Q: What chemical problem does this site on the ABC transporter permease from Bacillaceae pose?

A: It consists mostly of beta strands, with greasy side chains lying among small polar ones. A binder has to cover the nonpolar surface without stranding polar groups, either its own or the target's. All structures and outcomes here come from computation, not measurement.

Q: The target sequence is: MAEKTFNNRSAASLQIVLLVRRGSNPANFAGEVVFTLAPGQTRTIFYGSEENPFLNGILMSTNFNGDIYSKSQIVTVRGTPFDNLLNTNSIIDILPISTDYVMFGRNPEMALDGE

The starting binder, a 70-residue minibinder, is: MLISAKIEDGELIQIYKVSDKQIEKILKKHKNVKEPVFKLDGIYIFNSSENVEVEIDKEEPTIKVRIKLN

Predicted structure:
């Protein structure tokens, strides 16, 4: 079972769908995980399995002033920037940039406060 | 509002619940948009194309989007 923390740094309610990779081949899918992020919400999401710990994509959707925004990004090749974004970061920040919602990956740093 | 998303037969099938007003707005804004809207990183937007099919059902009302995952 894998986990990832999502930070919705926008003013929109985002509906998210994670596409789970079956095994190691991005051509193969092992289902989906659906959740919502309220404006400003942070959630930790558990997905996949011991056999299926990787993601093959993400769908983000919102209704914004009566308009529908929908964006799907799919991993086609392992090791690409998007594959690394999804599969090497424990935290995804989602920011509104222009008319888009853009994902930035990061990992927790060891804080100087003793953690 | 996205009400269903699932992978079926190598496609990501999405269903959005919409209002009549949203359908009218979408049809007026995106009328005759036939070309795929692909960003360099593989982002897909509401357009019919060779990999994306969009279907509007005015009776539900809903919008169904099929994305090829291959």
């Amino acid at each position: 079972m894998a986990e990832k923390t999502f930070n919705n740094r926008s003013a929109a309610s985002l509906q998210i769908v994670l596409l789970v990779r079956r095994g190691s081949n991005p051509a193969n899918f092992a289902g989906e995980v659906v959740f919502t992020l309220a404006p400003g919400q942070t959630r930790t999401i558990f997905y996949g399995s011991e056999e299926n710990p990787f993601l093959n994509g993400i769908l983000m959707s919102t209704n914004f002033n009566g308009d529908i925004y929908s964006k799907s990004q799919i991993v086609t090749v392992r090791g690409t920037p998007f594959d690394n974004l999804l599969n090497t970061n424990s935290i995804i920040d989602i920011l509104p940039i222009s008319t888009d919602y853009v994902m930035f990956g990061r990992n927790p740093e060891m804080a100087l406060d003793g953690e | 509002m996205l009400i269903s998303a699932k992978i079926e037969d190598g496609e990501l099938i999405q269903i959005y619940k919409v209002s009549d007003k949203q359908i009218e707005k979408i049809l007026k804004k995106h009328k005759n948009v036939k070309e795929p809207v692909f960003k360099l990183d593989g982002i897909y937007i509401f357009n019919s194309s060779e990999n994306v099919e969009v279907e509007i059902d005015k009776e539900e009302p809903t919008i169904k989007v099929r994305i090829k995952l291959n």

How do they meet?

A: The binder's first two strands lie against target Q15, V17, L19, F29, L59 and S70, among others. Its helix reaches target G66 and D67, and a late loop touches target F29 and I74. The start is our first working design.

Q: Binder Y44, in the fourth strand, only grazes target S70 and K71. How does Y44->L compare with the working design?

A: It probably matches it, and is not kept. Leucine just brushes target Q73, suggesting that the aromatic ring contributes little here.

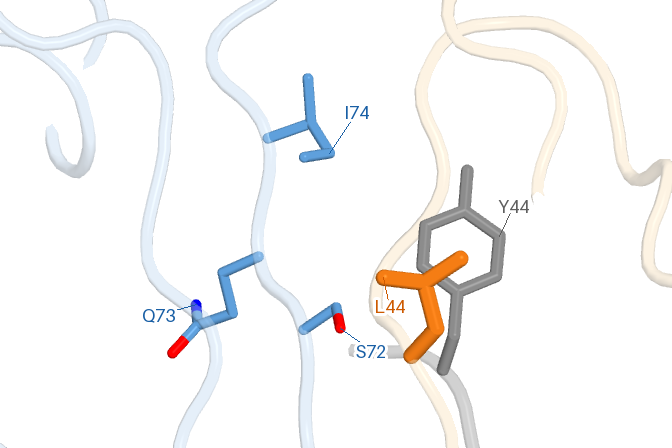
Y44->L near target S72, Q73 and I74, with the old side chain gray, the new one orange and target residues blue. Only one of the repeated predictions is pictured each time, with dashes for its possible hydrogen bonds; some don't hold up in repeat predictions, and the text doesn't count them.

Q: Binder L12, in the second strand, rests against target L19. Is the binder improved by L12->I?

A: It appears not; predicted binding worsens sharply, and no reliable pose emerges. Isoleucine is equally greasy but branches closer to the backbone, so shape and reach may matter as well as hydrophobicity.

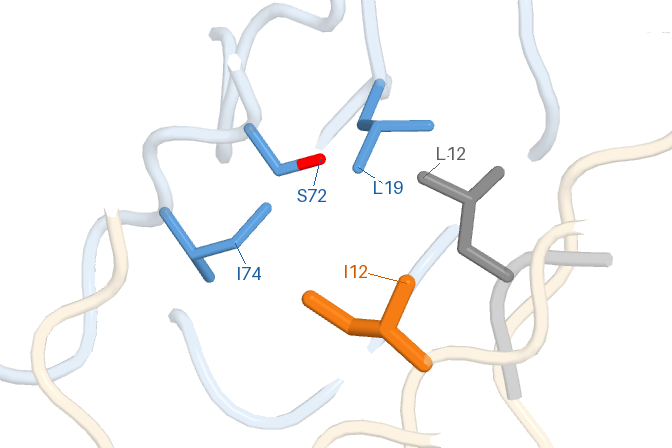
L12->I with target L19, S72 and I74.

Q: Binder A5, in the first strand, sits on target V17. What does A5->V do to the strength of the complex?

A: It weakens it, by prediction. Valine still touches V17, and binder Q14 gains a hydrogen bond to target S72, but binder I7 loses its contact with target L19 and its backbone hydrogen bond to target E32. The extra bulk may push the strand out of place.

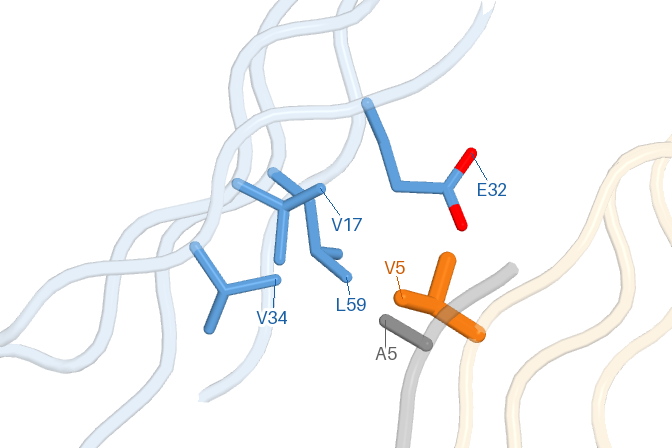
A5->V with target V17, E32, V34 and L59.

Q: Binder I23, in the helix, has no lasting contact with the target. Is binding diminished in the I23->D variant?

A: No, it is predicted to be undiminished, though no better, so I23 stays. Aspartate makes no steady contact either, yet the pose moves. Binder N47 and S48 gain hydrogen bonds to target S72, while binder L2 leaves target L59 and binder Q22 loses its bond to target G66. These changes may offset each other.

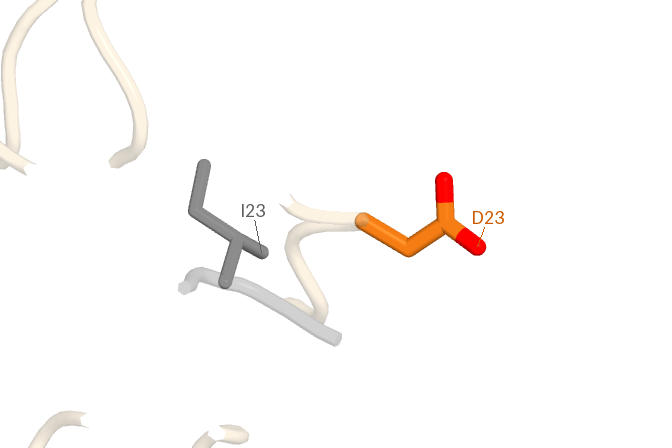
I23->D, with the old binder overlaid on the new pose and no target residue near enough to draw.

Q: Besides A5 on target V17, the binder has Q14, which leans on target L59 and hydrogen-bonds to target S70. How would binding shift with A5->R/Q14->V?

A: It would likely weaken greatly, and the complex cannot be modelled with confidence. Arginine may crowd a tight nonpolar spot, and valine cannot make glutamine's side-chain hydrogen bond, but their effects cannot be separated.

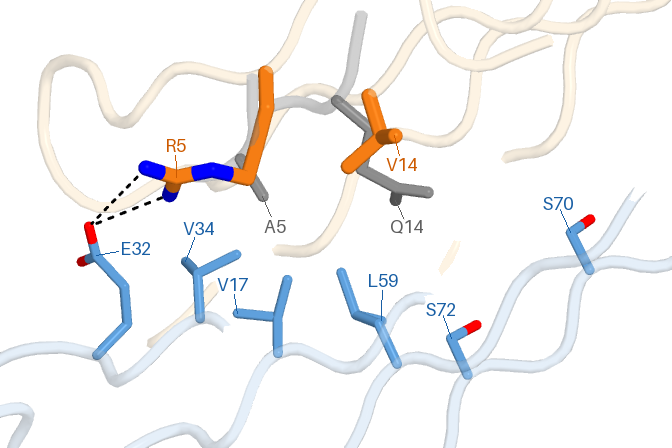
A5->R/Q14->V with target V17, L59, S70 and S72.

Q: Binder L2 touches target Q15, L59 and S61, with a backbone hydrogen bond to Q15, while A5 meets target V17. Should L2->V/A5->E be considered a gain-of-binding variant?

A: No, it is predicted to lose a great deal of binding, and has no dependable pose. Valine shortens a side chain that spans several neighbors, and glutamate brings charge to a greasy contact. Either or both could be responsible.

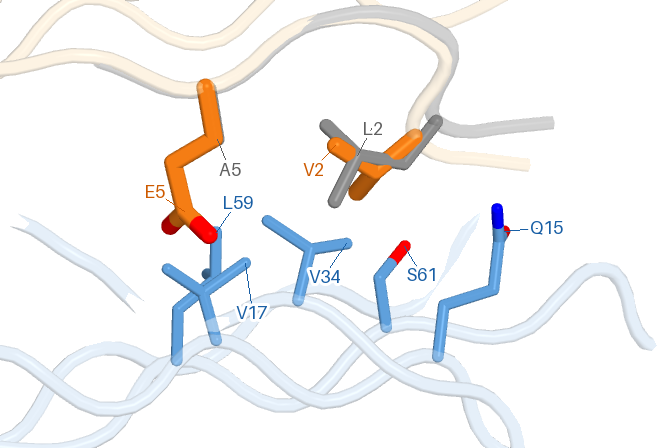
L2->V/A5->E with target Q15, V17, L59 and S61.

Q: Back at binder L12, which contacts target L19, how does L12->N measure up against the working design?

A: It probably falls far short, with no trustworthy placement on the target. Asparagine is roughly leucine's size, but its amide needs hydrogen-bond partners that a leucine side chain cannot supply. Together with the isoleucine result, this suggests a need for both nonpolar character and a suitable shape.

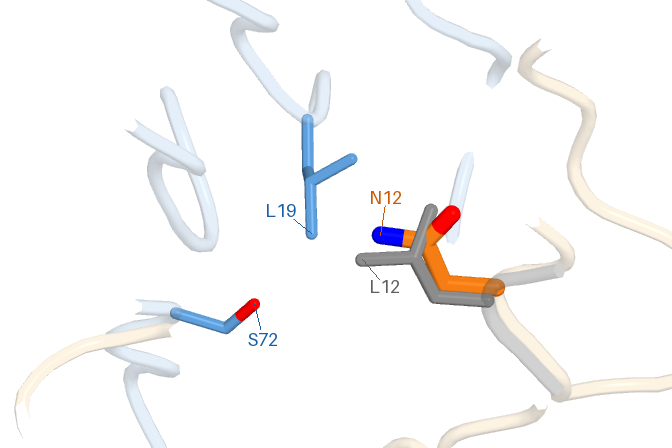
L12->N with target L19 and S72.

Q: Binder I63, in the sixth strand, makes no steady target contact. Does I63->L improve the binder?

A: It appears not; predicted binding is about the same, and I63 remains. Leucine also stays clear of the target. Elsewhere, binder I45 and S48 gain hydrogen bonds to the backbone of target S70 and I74, respectively, while binder I7 loses its bond to target E32. That bond alone therefore seems dispensable.

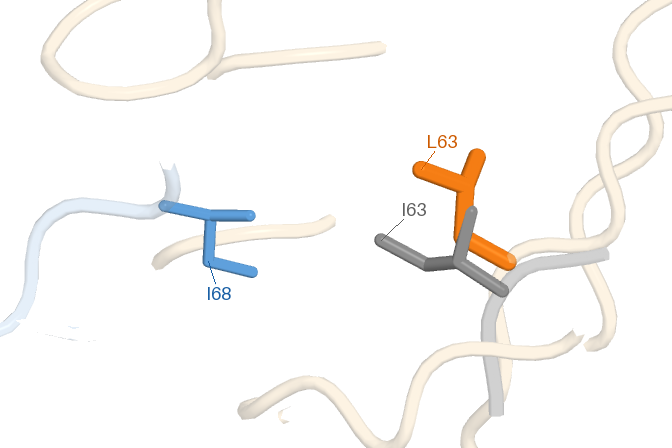
I63->L with target I68.

Q: Binder I7, in the first strand, nestles against target L19 and F29 and forms a backbone hydrogen bond to target E32. What does I7->Y do to the complex?

A: It is expected to weaken it. Tyrosine keeps the F29 contact but loses both L19 and the bond to E32. A long, flat ring with a polar tip probably fits this nonpolar corner less well than compact isoleucine.

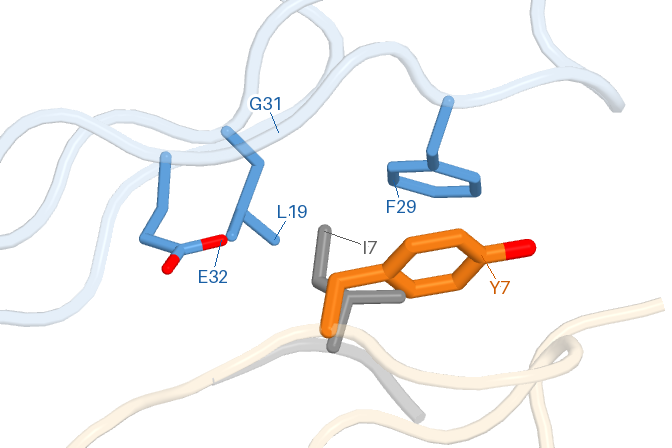
I7->Y with target L19, F29, G31 and E32.

Q: Binder Q14 contacts target L59 and hydrogen-bonds to target S70. Is binding diminished by Q14->D?

A: Yes, the prediction is that it drops. Aspartate still touches L59 but no longer bonds to S70. It may be too short to reach, and a charge beside leucine is probably harder to accommodate than a neutral amide.

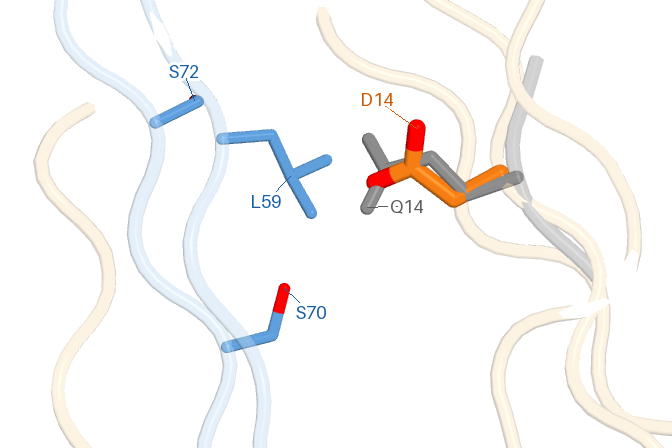
Q14->D with target L59, S70 and S72.

Q: Take Q14 again, with those same contacts, along with binder K39, a third-strand residue without a steady target partner. How would binding respond to Q14->M/K39->R?

A: It would likely become much weaker, and no convincing pose is found. Methionine replaces the amide at an interface position, making it the more obvious suspect, but K39->R is never tested alone.

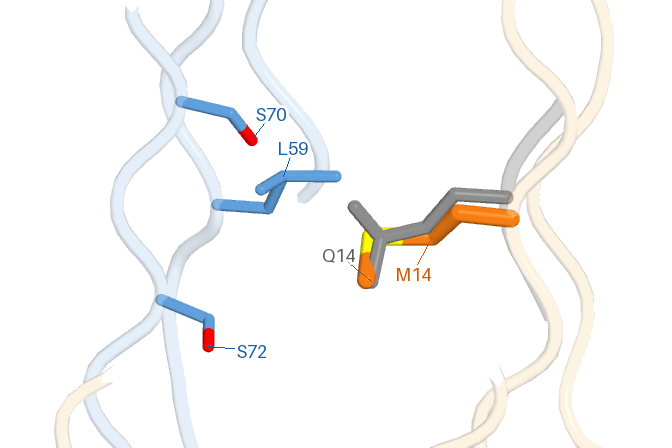
Q14->M with target L59, S70 and S72.

Q: Binder I7 covers target L19 and F29, and its backbone bonds to target E32. Does I7->K count as a gain-of-binding variant?

A: No, the predicted loss is large, and the binder's placement becomes uncertain. Although E32 is acidic, lysine would probably have to put its charge among greasy side chains. As with tyrosine, a longer residue with a polar end seems unsuitable here.

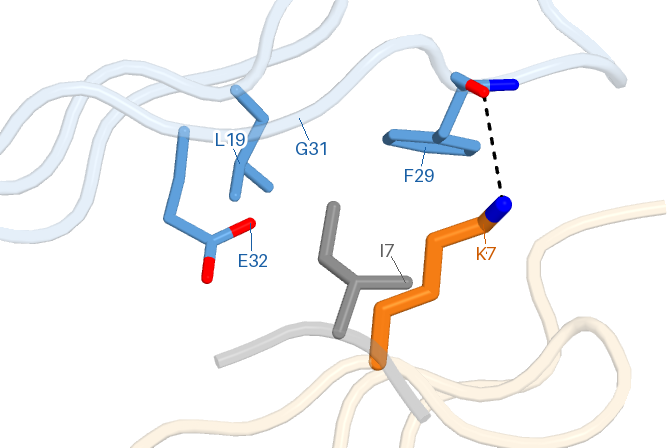
I7->K with target L19, F29, G31 and E32.

Q: In the binder's helix, Q22 hydrogen-bonds to the backbone of target G66, and I26 has no regular target contact. How does Q22->I/I26->F compare with the working design?

A: It probably performs about equally and is not carried forward. I22 trades the hydrogen bond for packing against target G66, D67 and I68, while F26 has no steady partner. Binder S48 also gains hydrogen bonds to target S72 and I74. The Q22 bond appears replaceable in this setting.

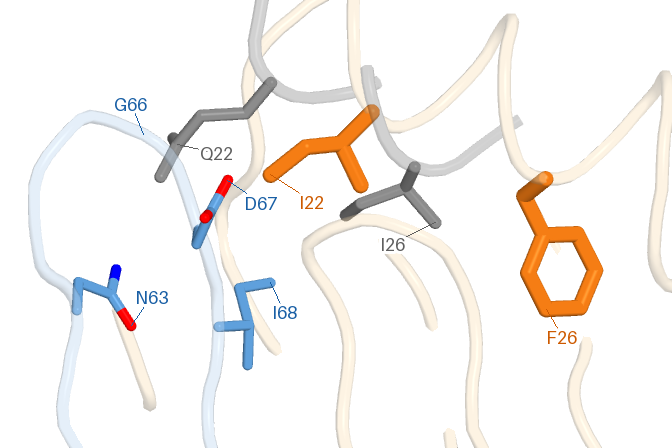
Q22->I/I26->F with target N63, G66, D67 and I68.

Q: Binder L69, in a loop near the end of the chain, lies against target F29 and I74. Is L69->H an improvement?

A: It appears not; modelled binding worsens. Histidine keeps I74 but loses F29. Its polar ring is probably a poorer cover for these hydrophobic residues.

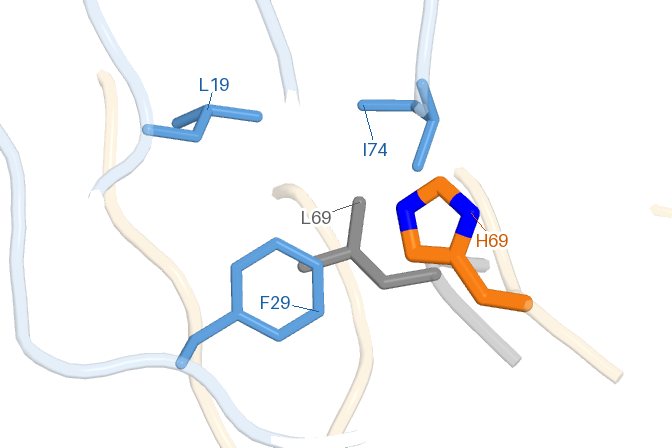
L69->H with target L19, F29 and I74.

Q: Binder L12 has target L19 as its packing partner. What does L12->F do to the strength of the complex?

A: It strengthens it in the prediction, and this variant becomes the working design. Phenylalanine touches target V17 and L59 as well as L19. Binder I7 also gains packing against target E32, and binder Q14 a hydrogen bond to target S72. The larger nonpolar ring probably spans a patch that leucine only partly covers, with a reach that isoleucine and asparagine lack.

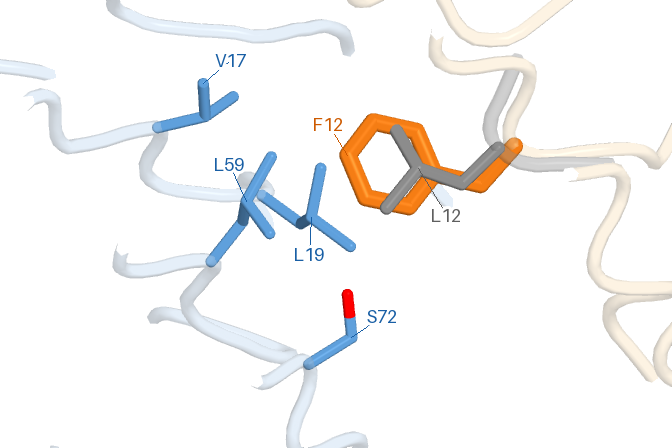
L12->F with target V17, L19, L59 and S72.

Q: With F12 in place, binder P36 sits in a loop with no steady target contact, and binder F46, in the fourth strand, barely brushes target S70. Does P36->N/F46->E diminish binding?

A: No; predicted binding is enhanced, and both mutations join the working design. N36 makes no steady contact, while E46 forms backbone-to-backbone hydrogen bonds with target S70 and S72 and packs against target K71. Binder M1 gains contact with target N63, and binder I45 with target S70. Binder L2 lets go of target L59, and the recently gained I7 and Q14 contacts disappear.

Closer pairing of the binder's fourth strand with the target's strand is a plausible explanation. Glutamate may suit the neighboring lysine, but no salt bridge is modelled, and neither mutation can be credited alone.

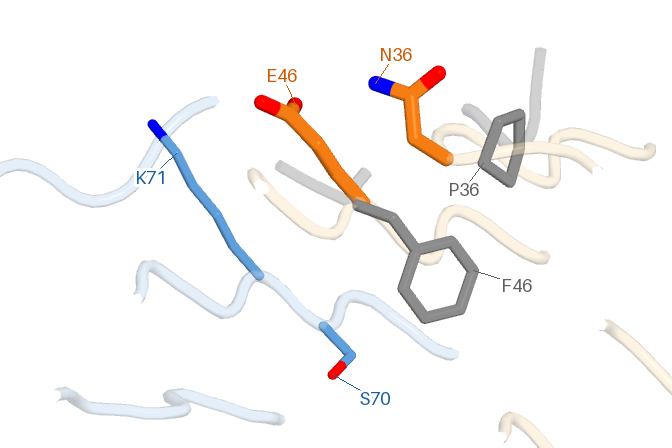
P36->N/F46->E with target S70 and K71.

Q: Which design comes out best overall?

A: The one carrying L12->F/P36->N/F46->E. Its predicted binding is far better than the start's, and its interface is modelled confidently.

Its sequence is: MLISAKIEDGEFIQIYKVSDKQIEKILKKHKNVKENVFKLDGIYIENSSENVEVEIDKEEPTIKVRIKLN

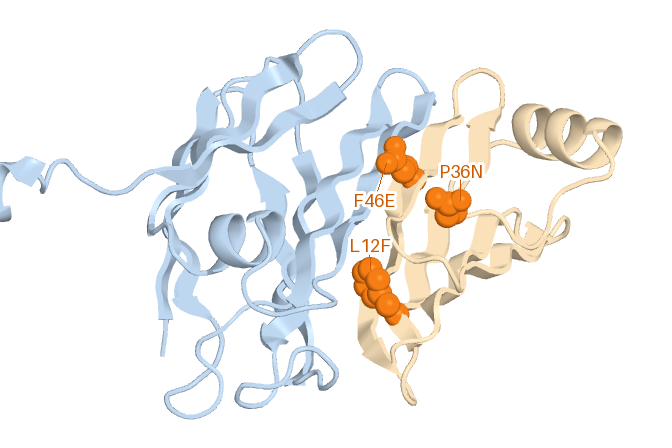
The final complex, with the target pale blue, the binder pale orange and the side chains changed by L12->F/P36->N/F46->E as orange spheres.

Q: What does this target want from a binder?

A: The predictions favor nonpolar side chains fitted to the patch formed by target V17, L19, F29 and L59. On the binder, that means a small residue at 5, compact isoleucine at 7, a broad aromatic ring at 12 and leucine at 69. Glutamine is the best residue tried at 14, beside target L59, although its hydrogen bond to target S70 is absent from the final model. Binder L2 and Y16 also hold contacts, with target Q15 and S61 and with target I68 and S70, respectively, but neither is varied alone.

The favored design also pairs backbone to backbone, with binder G42, Y44, E46 and S48 running along target I68, S70 and S72. Because these bonds use the main chain, strand placement may matter more there than side-chain bulk.

The predictions argue against extra bulk at binder position 5, long polar-tipped residues at 7, isoleucine or asparagine at 12, aspartate at 14 and histidine at 69. Matching greasiness is not enough: each side chain also seems to need the shape that fits its part of the patch.